The target is a bacterial RusA family crossover junction endodeoxyribonuclease.

Target sequence: MMRTMNKIDEIVFELDIRPISASRPRVFKNGGVSHSETYQKFAKDVPTEIENLFSEEEIELMRQKLRNDDINIGYKVHQDLIFRCNNEDFWDVPMIVKPDIDNVIKAVFDQVYNYLGLDDKRIFSVESIKKYGSNDKIVSWIEVFEIPKYVSKRKTRKRTKKEPTLEELEKELEKLMRGVDNE

Starting nanobody, numbered sequentially along its chain: QVQLQESGGGLVQAGGSLRLSCAASGRTSSIQQYGWFRQAPGKEREFVAAVEVRGGDTYNADSVKGRFTISRDNAKNTVSLQMNSLKPEDTAVYYCAATIFVTTRESDYLYWGQGTQVTVSS

Here is the predicted structure of the unmutated complex.
């Protein structure tokens, strides 16, 4: 039986930024690490564009929805990765040249979603389209769902003694209450 | 950051029609939905209708389905509520609201107008 997933929030925005490939960082002999100049610029430009679009209050509300610790949340994420081209016959046409889409998705995860506090392990669906358009743009949709909390069937085990301590009972009760809350 | 100004409220006879308008100004580029809420005396404010900025999808509360129509003019940054077949139960202060989210929950709407009174007489 698949438990019902409830969509509880949706966040949509556009960044007027050229999508870029996340590059493999360069590691120096002294242990230092650097990224390409293009990636470094993207990393600086993303917060600036988000702060141009949203007030600090709005950003904090988005972060609260994406980092809600009171409920078990997961995400579907969608990106339109739009590269400007001068030939308008190609606007909205899939782009099948470099950069590779997986590297662009990684740059969005690293810089856009991380800035918003989105926890990557909670992403359960990714849809991305790499295409031409009239302007360089990243269009992002984030759908937030309440997900049933995983409960392991191996929580009960034989004790070496038959009577647990009060502390052990309180911890077990707390675990059980969290499991019931997620149902 | 966003200012909302309602207009078009007033007194109308039951069965009549009224059109509310909401002008949005300020930093509106991040707004994803506009909505109308209403509050009758002694009651909690309730959702009436919403329109998504992208794609134009609309949502109506069950109590107003078939009677009220929300619409938006992108070029003018205005949102309208056409109210037909009005009933005395529709009497309330109507508020325009805006949010950066895609939602019908009142708590997610950050920006609110001052409200416009609609009174439906028997």
């Amino acid at each position: 039986m698949m438990r019902t997933m409830n969509k509880i929030d949706e966040i949509v925005f556009e960044l007027d930024i050229r999508p870029i490939s996340a590059s493999r960082p360069r590691v120096f002999k002294n242990g230092g690490v650097s990224h390409s100049e293009t990636y470094q610029k993207f990393a600086k430009d993303v917060p600036t564009e988000i702060e141009n679009l949203f007030s600090e209050e709005e950003i904090e509300l988005m972060r609260q929805k994406l980092r809600n610790d009171d409920i078990n949340i997961g995400y579907k994420v969608h990106q339109d990765l739009i590269f400007r081209c001068n030939n308008e016959d190609f606007w909205d046409v899939p782009m099948i040249v470099k950069p590779d889409i997986d590297n662009v998705i990684k740059a969005v995860f690293d810089q856009v979603y991380n800035y918003l506090g989105l926890d990557d392990k909670r992403i359960f669906s990714v849809e991305s389209i790499k295409k031409y358009g009239s302007n360089d743009k990243i269009v992002s949709w984030i759908e937030v769902f309440e997900i049933p909390k995983y409960v392991s069937k191996r929580k009960t085990r034989k004790r070496t003694k038959k009577e647990p301590t009060l502390e052990e009972l309180e911890k077990e009760l707390e675990k059980l209450m969290r499991g019931v809350d997620n149902e | 950051q966003v200012q909302l100004q309602e207009s078009g409220g007033g007194l109308v006879q039951a069965g009549g029609s009224l059109r509310l308008s909401c002008a949005a100004s300020g930093r509106t580029s991040s707004i994803q939905q506009y909505g109308w809420f209403r509050q009758a005396p002694g009651k909690e404010r309730e959702f009436v209708a919403a329109v998504e900025v992208r794609g134009g999808d609309t949502y109506n509360a069950d109590s107003v389905k078939g009677r009220f129509t929300i619409s938006r003019d992108n070029a003018k940054n205005t949102v309208s509520l056409q109210m037909n077949s009005l009933k005395p139960e529709d009497t309330a202060v109507y508020y325009c609201a805006a949010t950066i989210f895609v939602t019908t929950r009142e708590s997610d709407y950050l920006y609110w107008g001052q409200g416009t009174q609609v009174t439906v007489s028997s």

All structures and binding effects here are computed predictions; none are measured.

Problem: In the binder's CDR3, Asp108 forms a salt bridge with target Lys65 but lies near the like-charged target Asp9. Is a gain, a loss or no change predicted from D108S?

Solution: A gain, making this variant the incumbent, the best design so far. Ser108 hydrogen-bonds to Asp9, as does binder Thr103, although some packing elsewhere is lost. Relieving the repulsion probably outweighs losing the salt bridge.

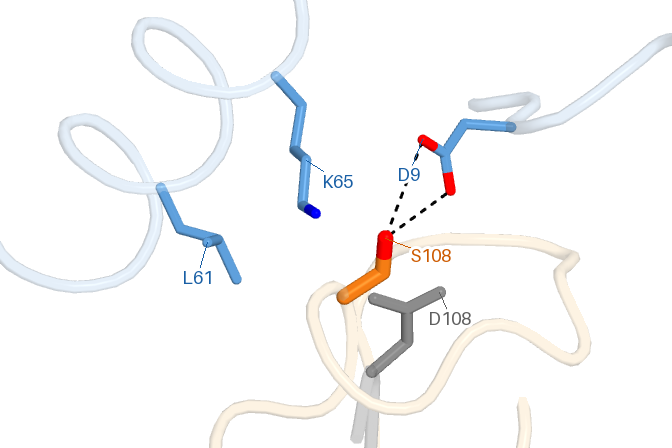
D108S beside target Asp9, Leu61 and Lys65, with the old side chain gray, the new one orange and target residues blue. The close-ups each come from a single predicted structure, whose polar contacts are dashed; only those that persist from model to model count as bonds in the text.

Problem: Binder Ser30 in CDR1 rests on target Phe54 and hydrogen-bonds to Glu58, while Leu110 in CDR3 lies against target Glu57 and Glu58. Is S30N/L110K expected to increase affinity?

Solution: No; a large decrease is expected. Asn30 bonds to the target's Leu53 backbone, and Lys110 gains a hydrogen bond to Ser55 and a salt bridge with Glu57. Both give up target Glu58, which may matter more.

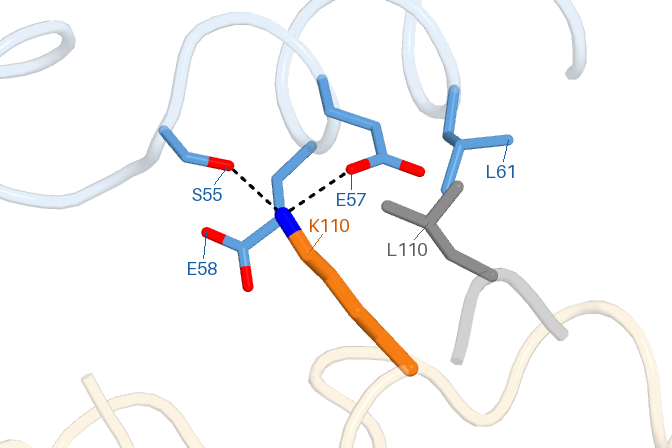
L110K with target Ser55, Glu57, Glu58 and Leu61.

Problem: CDR3 residue Ile100 nestles against target Phe54, Glu58 and Met62. Does I100P leave predicted binding intact?

Solution: No, it severely impairs it. Pro100 touches only Glu58. With these neighbors in the loop, the compact ring apparently cannot reach the hydrophobic side chains that isoleucine covers.

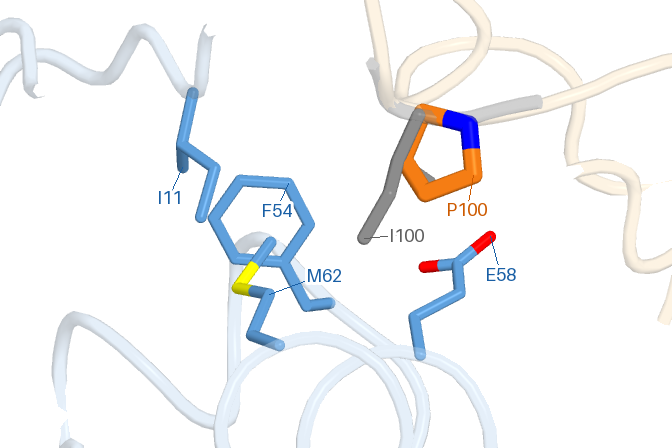
I100P with target Ile11, Phe54, Glu58 and Met62.

Problem: Gln32 in CDR1 hydrogen-bonds to the backbone of target Val12, and Thr103 in CDR3 to target Asp9 and the Ile8 backbone. Is Q32L/T103H modelled as a gain-of-affinity change?

Solution: No, modelled affinity drops sharply, and no reliable complex emerges. Leucine's side chain cannot hydrogen-bond, and histidine may be too bulky beside this target strand, but their effects cannot be separated.

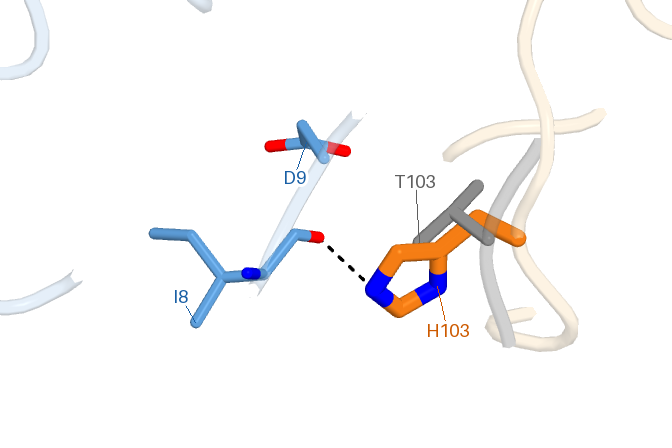
T103H with target Ile8 and Asp9.

Problem: Binder Arg27 in CDR1 bonds to the target's Asn52 backbone, and Val102 in CDR3 pairs backbone to backbone with target Glu10. Thr103 holds target Ile8 and Asp9, and Leu110 meets target Glu57 and Glu58. Does R27Y/V102H/T103K/L110E weaken the predicted interaction?

Solution: Yes, greatly, leaving the binder's placement uncertain. Putting Glu110 beside target glutamates could cause repulsion, though any of the four replacements may contribute.

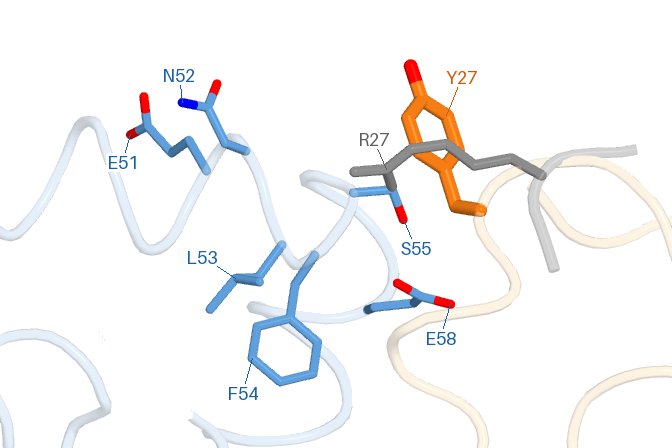
R27Y near target Asn52, Leu53 and Phe54.

Problem: Binder Ile100 contacts target Phe54, Glu58 and Met62, and Ser107 in CDR3 hydrogen-bonds to target Lys65. Is predicted binding diminished in the I100F/S107K variant?

Solution: Yes, greatly diminished. Phe100 additionally reaches target Ile11 and Leu61, so lost packing there is not the explanation. Lys107 bonds to Lys65 through its backbone and brings positive charge near that lysine. Repulsion or crowding by the ring could be responsible.

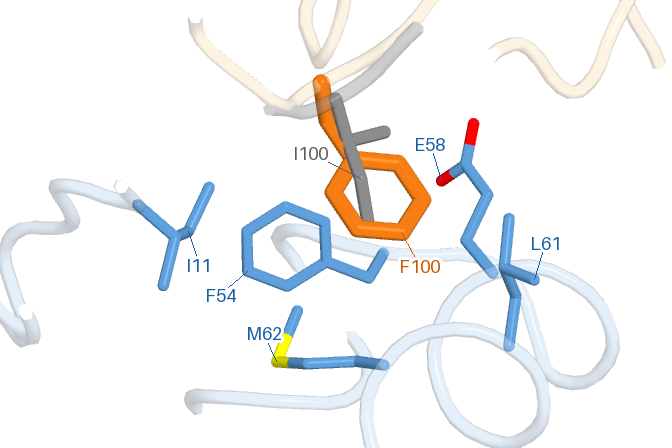
I100F with target Ile11, Phe54, Glu58, Leu61 and Met62.

Problem: Binder Ser108 hydrogen-bonds to target Asp9, and Tyr111 in CDR3 both leans on and hydrogen-bonds to target Glu58. Is a gain, a loss or no change computed for S108G/Y111R?

Solution: A large loss, with no dependable binding geometry. Glycine removes the hydroxyl and may loosen the loop, while arginine, despite its complementary charge, may not reproduce the tyrosine's fit.

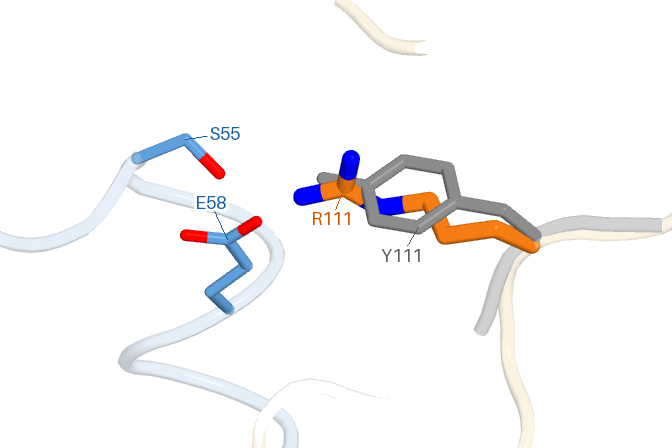
Y111R laid onto the earlier design's pose, with target Ser55 and Glu58.

Problem: Binder Ile100 sits on target Phe54, Glu58 and Met62, and Val102 shares a backbone hydrogen bond with target Glu10. Is I100P/V102I expected to increase affinity?

Solution: No; a decrease is expected. Pro100 again touches only Glu58, while Ile102 keeps the backbone bond and adds packing on Glu10. The loss is milder than in the round with I100P alone, suggesting that Ile102 helps.

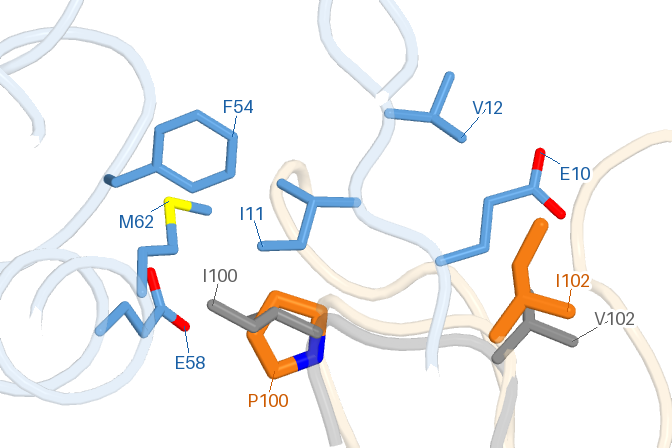
I100P/V102I with target Glu10, Phe54, Glu58 and Met62.

Problem: Binder Val102 pairs with the backbone of target Glu10, and Ser107 hydrogen-bonds to target Lys65. Does V102I/S107D leave predicted binding intact?

Solution: Yes, and it improves it, so both replacements enter the incumbent. Ile102 adds side-chain contact with Glu10 to the backbone bond, and Asp107 forms a salt bridge with Lys65. Both plausibly help, with the acid now meeting the lysine without the repulsion from target Asp9 seen at position 108.

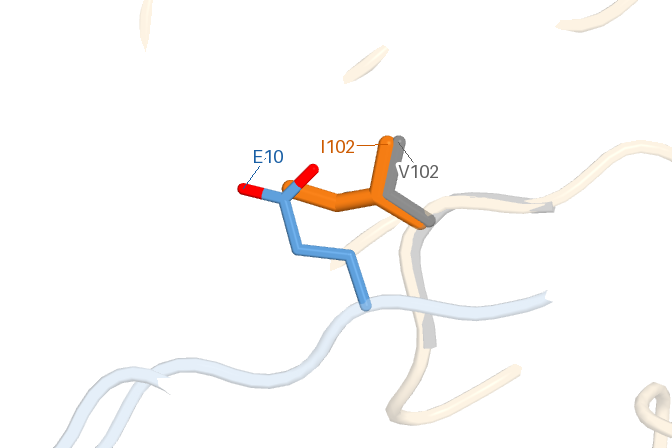
V102I with target Glu10.

Problem: Binder Ile100 now covers target Ile11, Phe54, Glu58 and Met62, while Ile102 lies along target Glu10. Is I100V/I102E predicted to be a gain-of-affinity change?

Solution: No, it reduces predicted affinity. Val100 retains the same partners. Glu102 keeps the backbone bond and packing but sets its negative charge beside Glu10, the likelier cause, although valine's smaller surface could also matter.

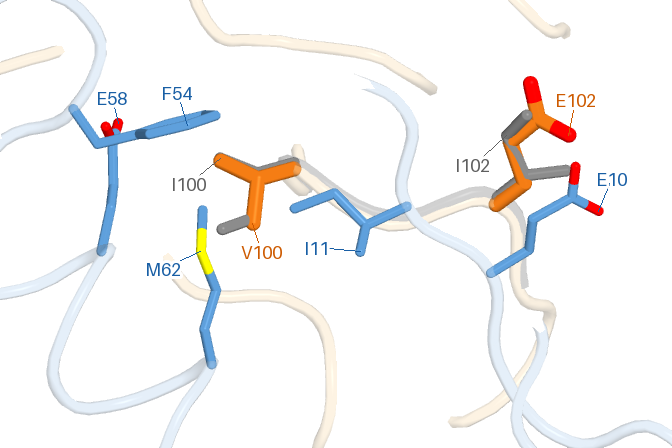
I100V/I102E with target Glu10, Ile11, Phe54, Glu58 and Met62.

Problem: Binder Ser30 touches target Phe54 and hydrogen-bonds to Glu58, and Leu110 rests on target Glu57 and Glu58. Does S30P/L110F weaken the modelled interaction?

Solution: Yes, substantially. Pro30 stays on Phe54 but loses the hydrogen bond, and Phe110 meets only Glu58. Binder Arg27 and Gln32 also lose their bonds to the target's Asn52 and Val12 backbones, suggesting that CDR1 shifts.

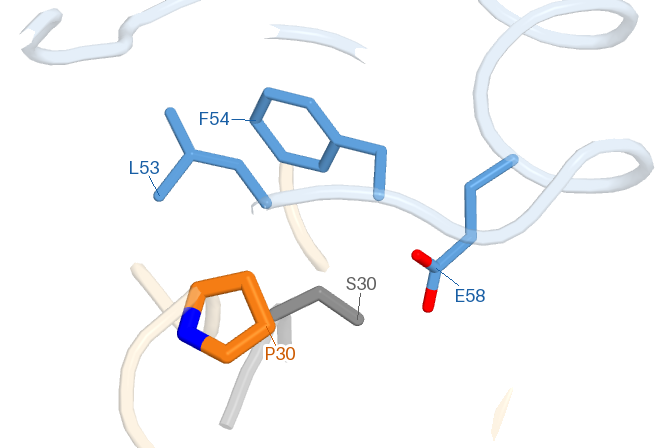
S30P with target Leu53, Phe54 and Glu58.

Problem: Binder Ser108 now hydrogen-bonds to both Asp9 and Lys65 of the target, while Tyr111 holds target Glu58. Is predicted binding diminished in the S108G/Y111I variant?

Solution: Yes, heavily, and the model finds no convincing complex. Neither new residue has a side chain able to hydrogen-bond. Because both rounds with glycine also replace the tyrosine, the cost cannot be assigned to either position.

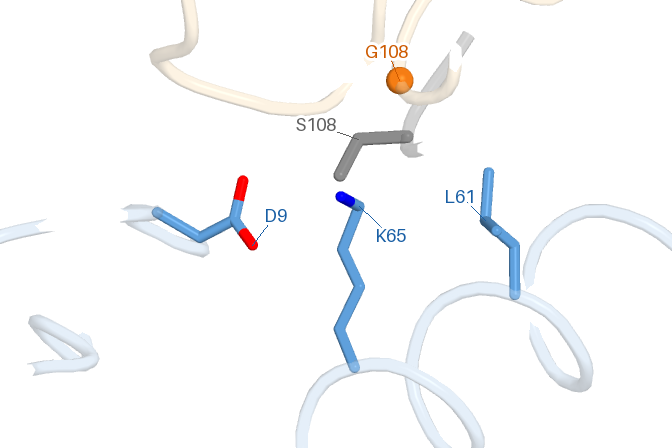
S108G with target Asp9, Leu61 and Lys65.

Problem: Binder Gln33 in CDR1 has no lasting target contact. In CDR3, Ile100 covers target Ile11, Phe54, Glu58 and Met62; Phe101 covers target Ile11, Leu61, Met62 and Lys65; and Thr103 bonds to target Ile8 and Asp9. Is a gain, a loss or no change predicted from Q33T/I100P/F101L/T103S?

Solution: A gain, and all four replacements join the incumbent. Pro100 now reaches target Phe54, Glu58, Leu61 and Met62, while Leu101 keeps Ile11, Leu61 and Lys65. Ser103 preserves the hydrogen bonds, and Thr33 makes no steady contact. The smaller residue at 101 may let proline settle where it previously could not, but no variant isolates that effect.

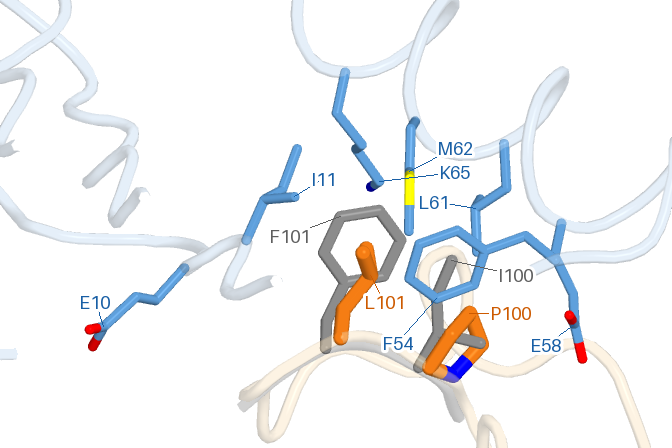
F101L and I100P with target Ile11, Phe54, Glu58, Leu61, Met62 and Lys65.

Problem: Binder Ser108 links target Asp9 and Lys65 through hydrogen bonds. Is S108Q expected to increase affinity?

Solution: No; a large decrease is expected, with no trustworthy bound arrangement. Glutamine can hydrogen-bond too, so its extra length is the probable obstacle. This position seems to need a short, neutral, polar side chain.

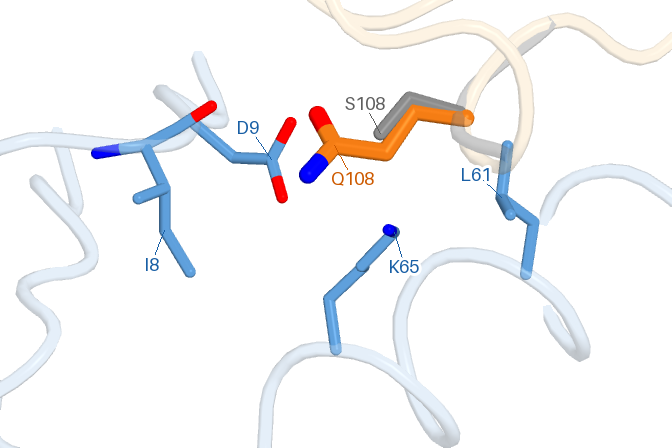
S108Q laid onto the earlier design's pose, with target Ile8, Asp9, Leu61 and Lys65.

Problem: Binder Leu110 lies across target Glu57, Glu58 and Leu61, and Tyr111 packs against and hydrogen-bonds to Glu58. Does L110I/Y111W leave computed binding intact?

Solution: No, it badly impairs it, and the binder cannot be placed with confidence. Both replacements look conservative, but isoleucine branches nearer the backbone, and tryptophan is larger and lacks the hydroxyl. Either could spoil the fit against this helix.

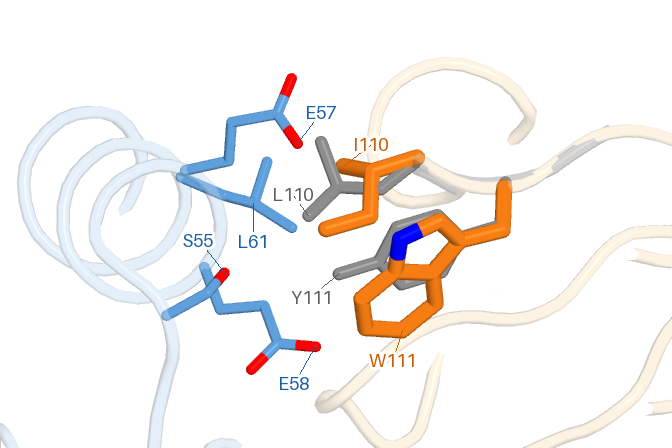
L110I/Y111W laid onto the earlier design's pose, with target Ser55, Glu57, Glu58 and Leu61.

Problem: Binder Ile102 packs against target Glu10 and pairs with its backbone. Is I102L modelled as a gain-of-affinity replacement?

Solution: No, modelled affinity is about unchanged, and the incumbent keeps isoleucine. Leu102 preserves both interactions and also touches target Val12, while binder Asp107 gains a backbone bond to target Lys65. These additions bring no evident benefit; either aliphatic shape seems acceptable.

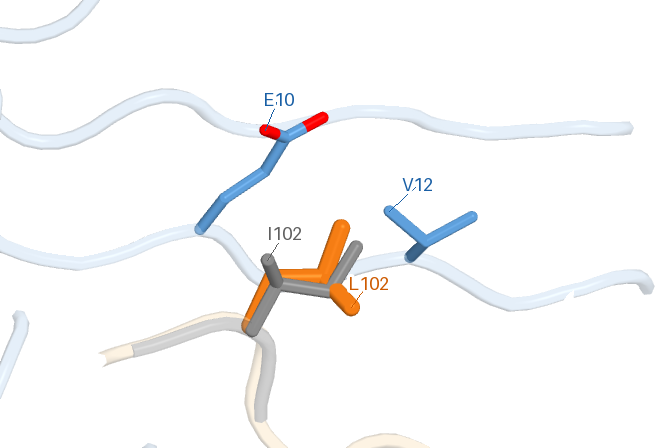
I102L with target Glu10 and Val12.

The best design overall carries Q33T/I100P/F101L/V102I/T103S/S107D/D108S. It has a confidently modelled interface and is predicted to bind far better than the starting nanobody.

Final sequence: QVQLQESGGGLVQAGGSLRLSCAASGRTSSIQTYGWFRQAPGKEREFVAAVEVRGGDTYNADSVKGRFTISRDNAKNTVSLQMNSLKPEDTAVYYCAATPLISTREDSYLYWGQGTQVTVSS

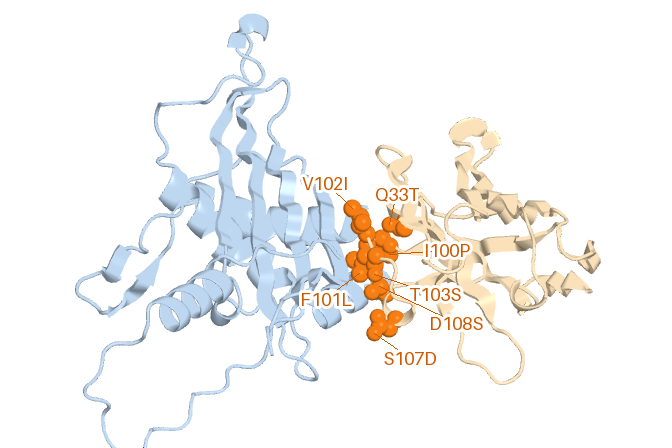
The final complex, with the target pale blue, the binder pale orange and side chains that differ from the start as orange spheres.

The predictions favor a CDR3 that spans the target's strand from Ile8 to Ile11 and its helix from Glu57 to Lys65. Binder positions 100 and 101 need nonpolar side chains that fit together over target Ile11, Phe54, Leu61 and Met62, with proline at 100 favored only alongside the Leu101, Ser103 and Thr33 replacements. Position 102 suits isoleucine or leucine, its backbone paired with target Glu10. Small hydroxyl side chains suit 103 and 108 beside target Asp9, and aspartate at 107 complements target Lys65.

The models also favor keeping binder Ser30, Leu110 and Tyr111 around target Glu58, although these were only ever replaced in combination. Binder Arg27 bonds to the target's Asn52 and Leu53 backbone, and Arg54 in CDR2, never varied, pairs with target Glu14. The changes to avoid appear to be acids facing target Asp9 or Glu10, positive charge at 107, bulk at 103 or 108, and anything that gives up the hydrogen bonds to target Glu58.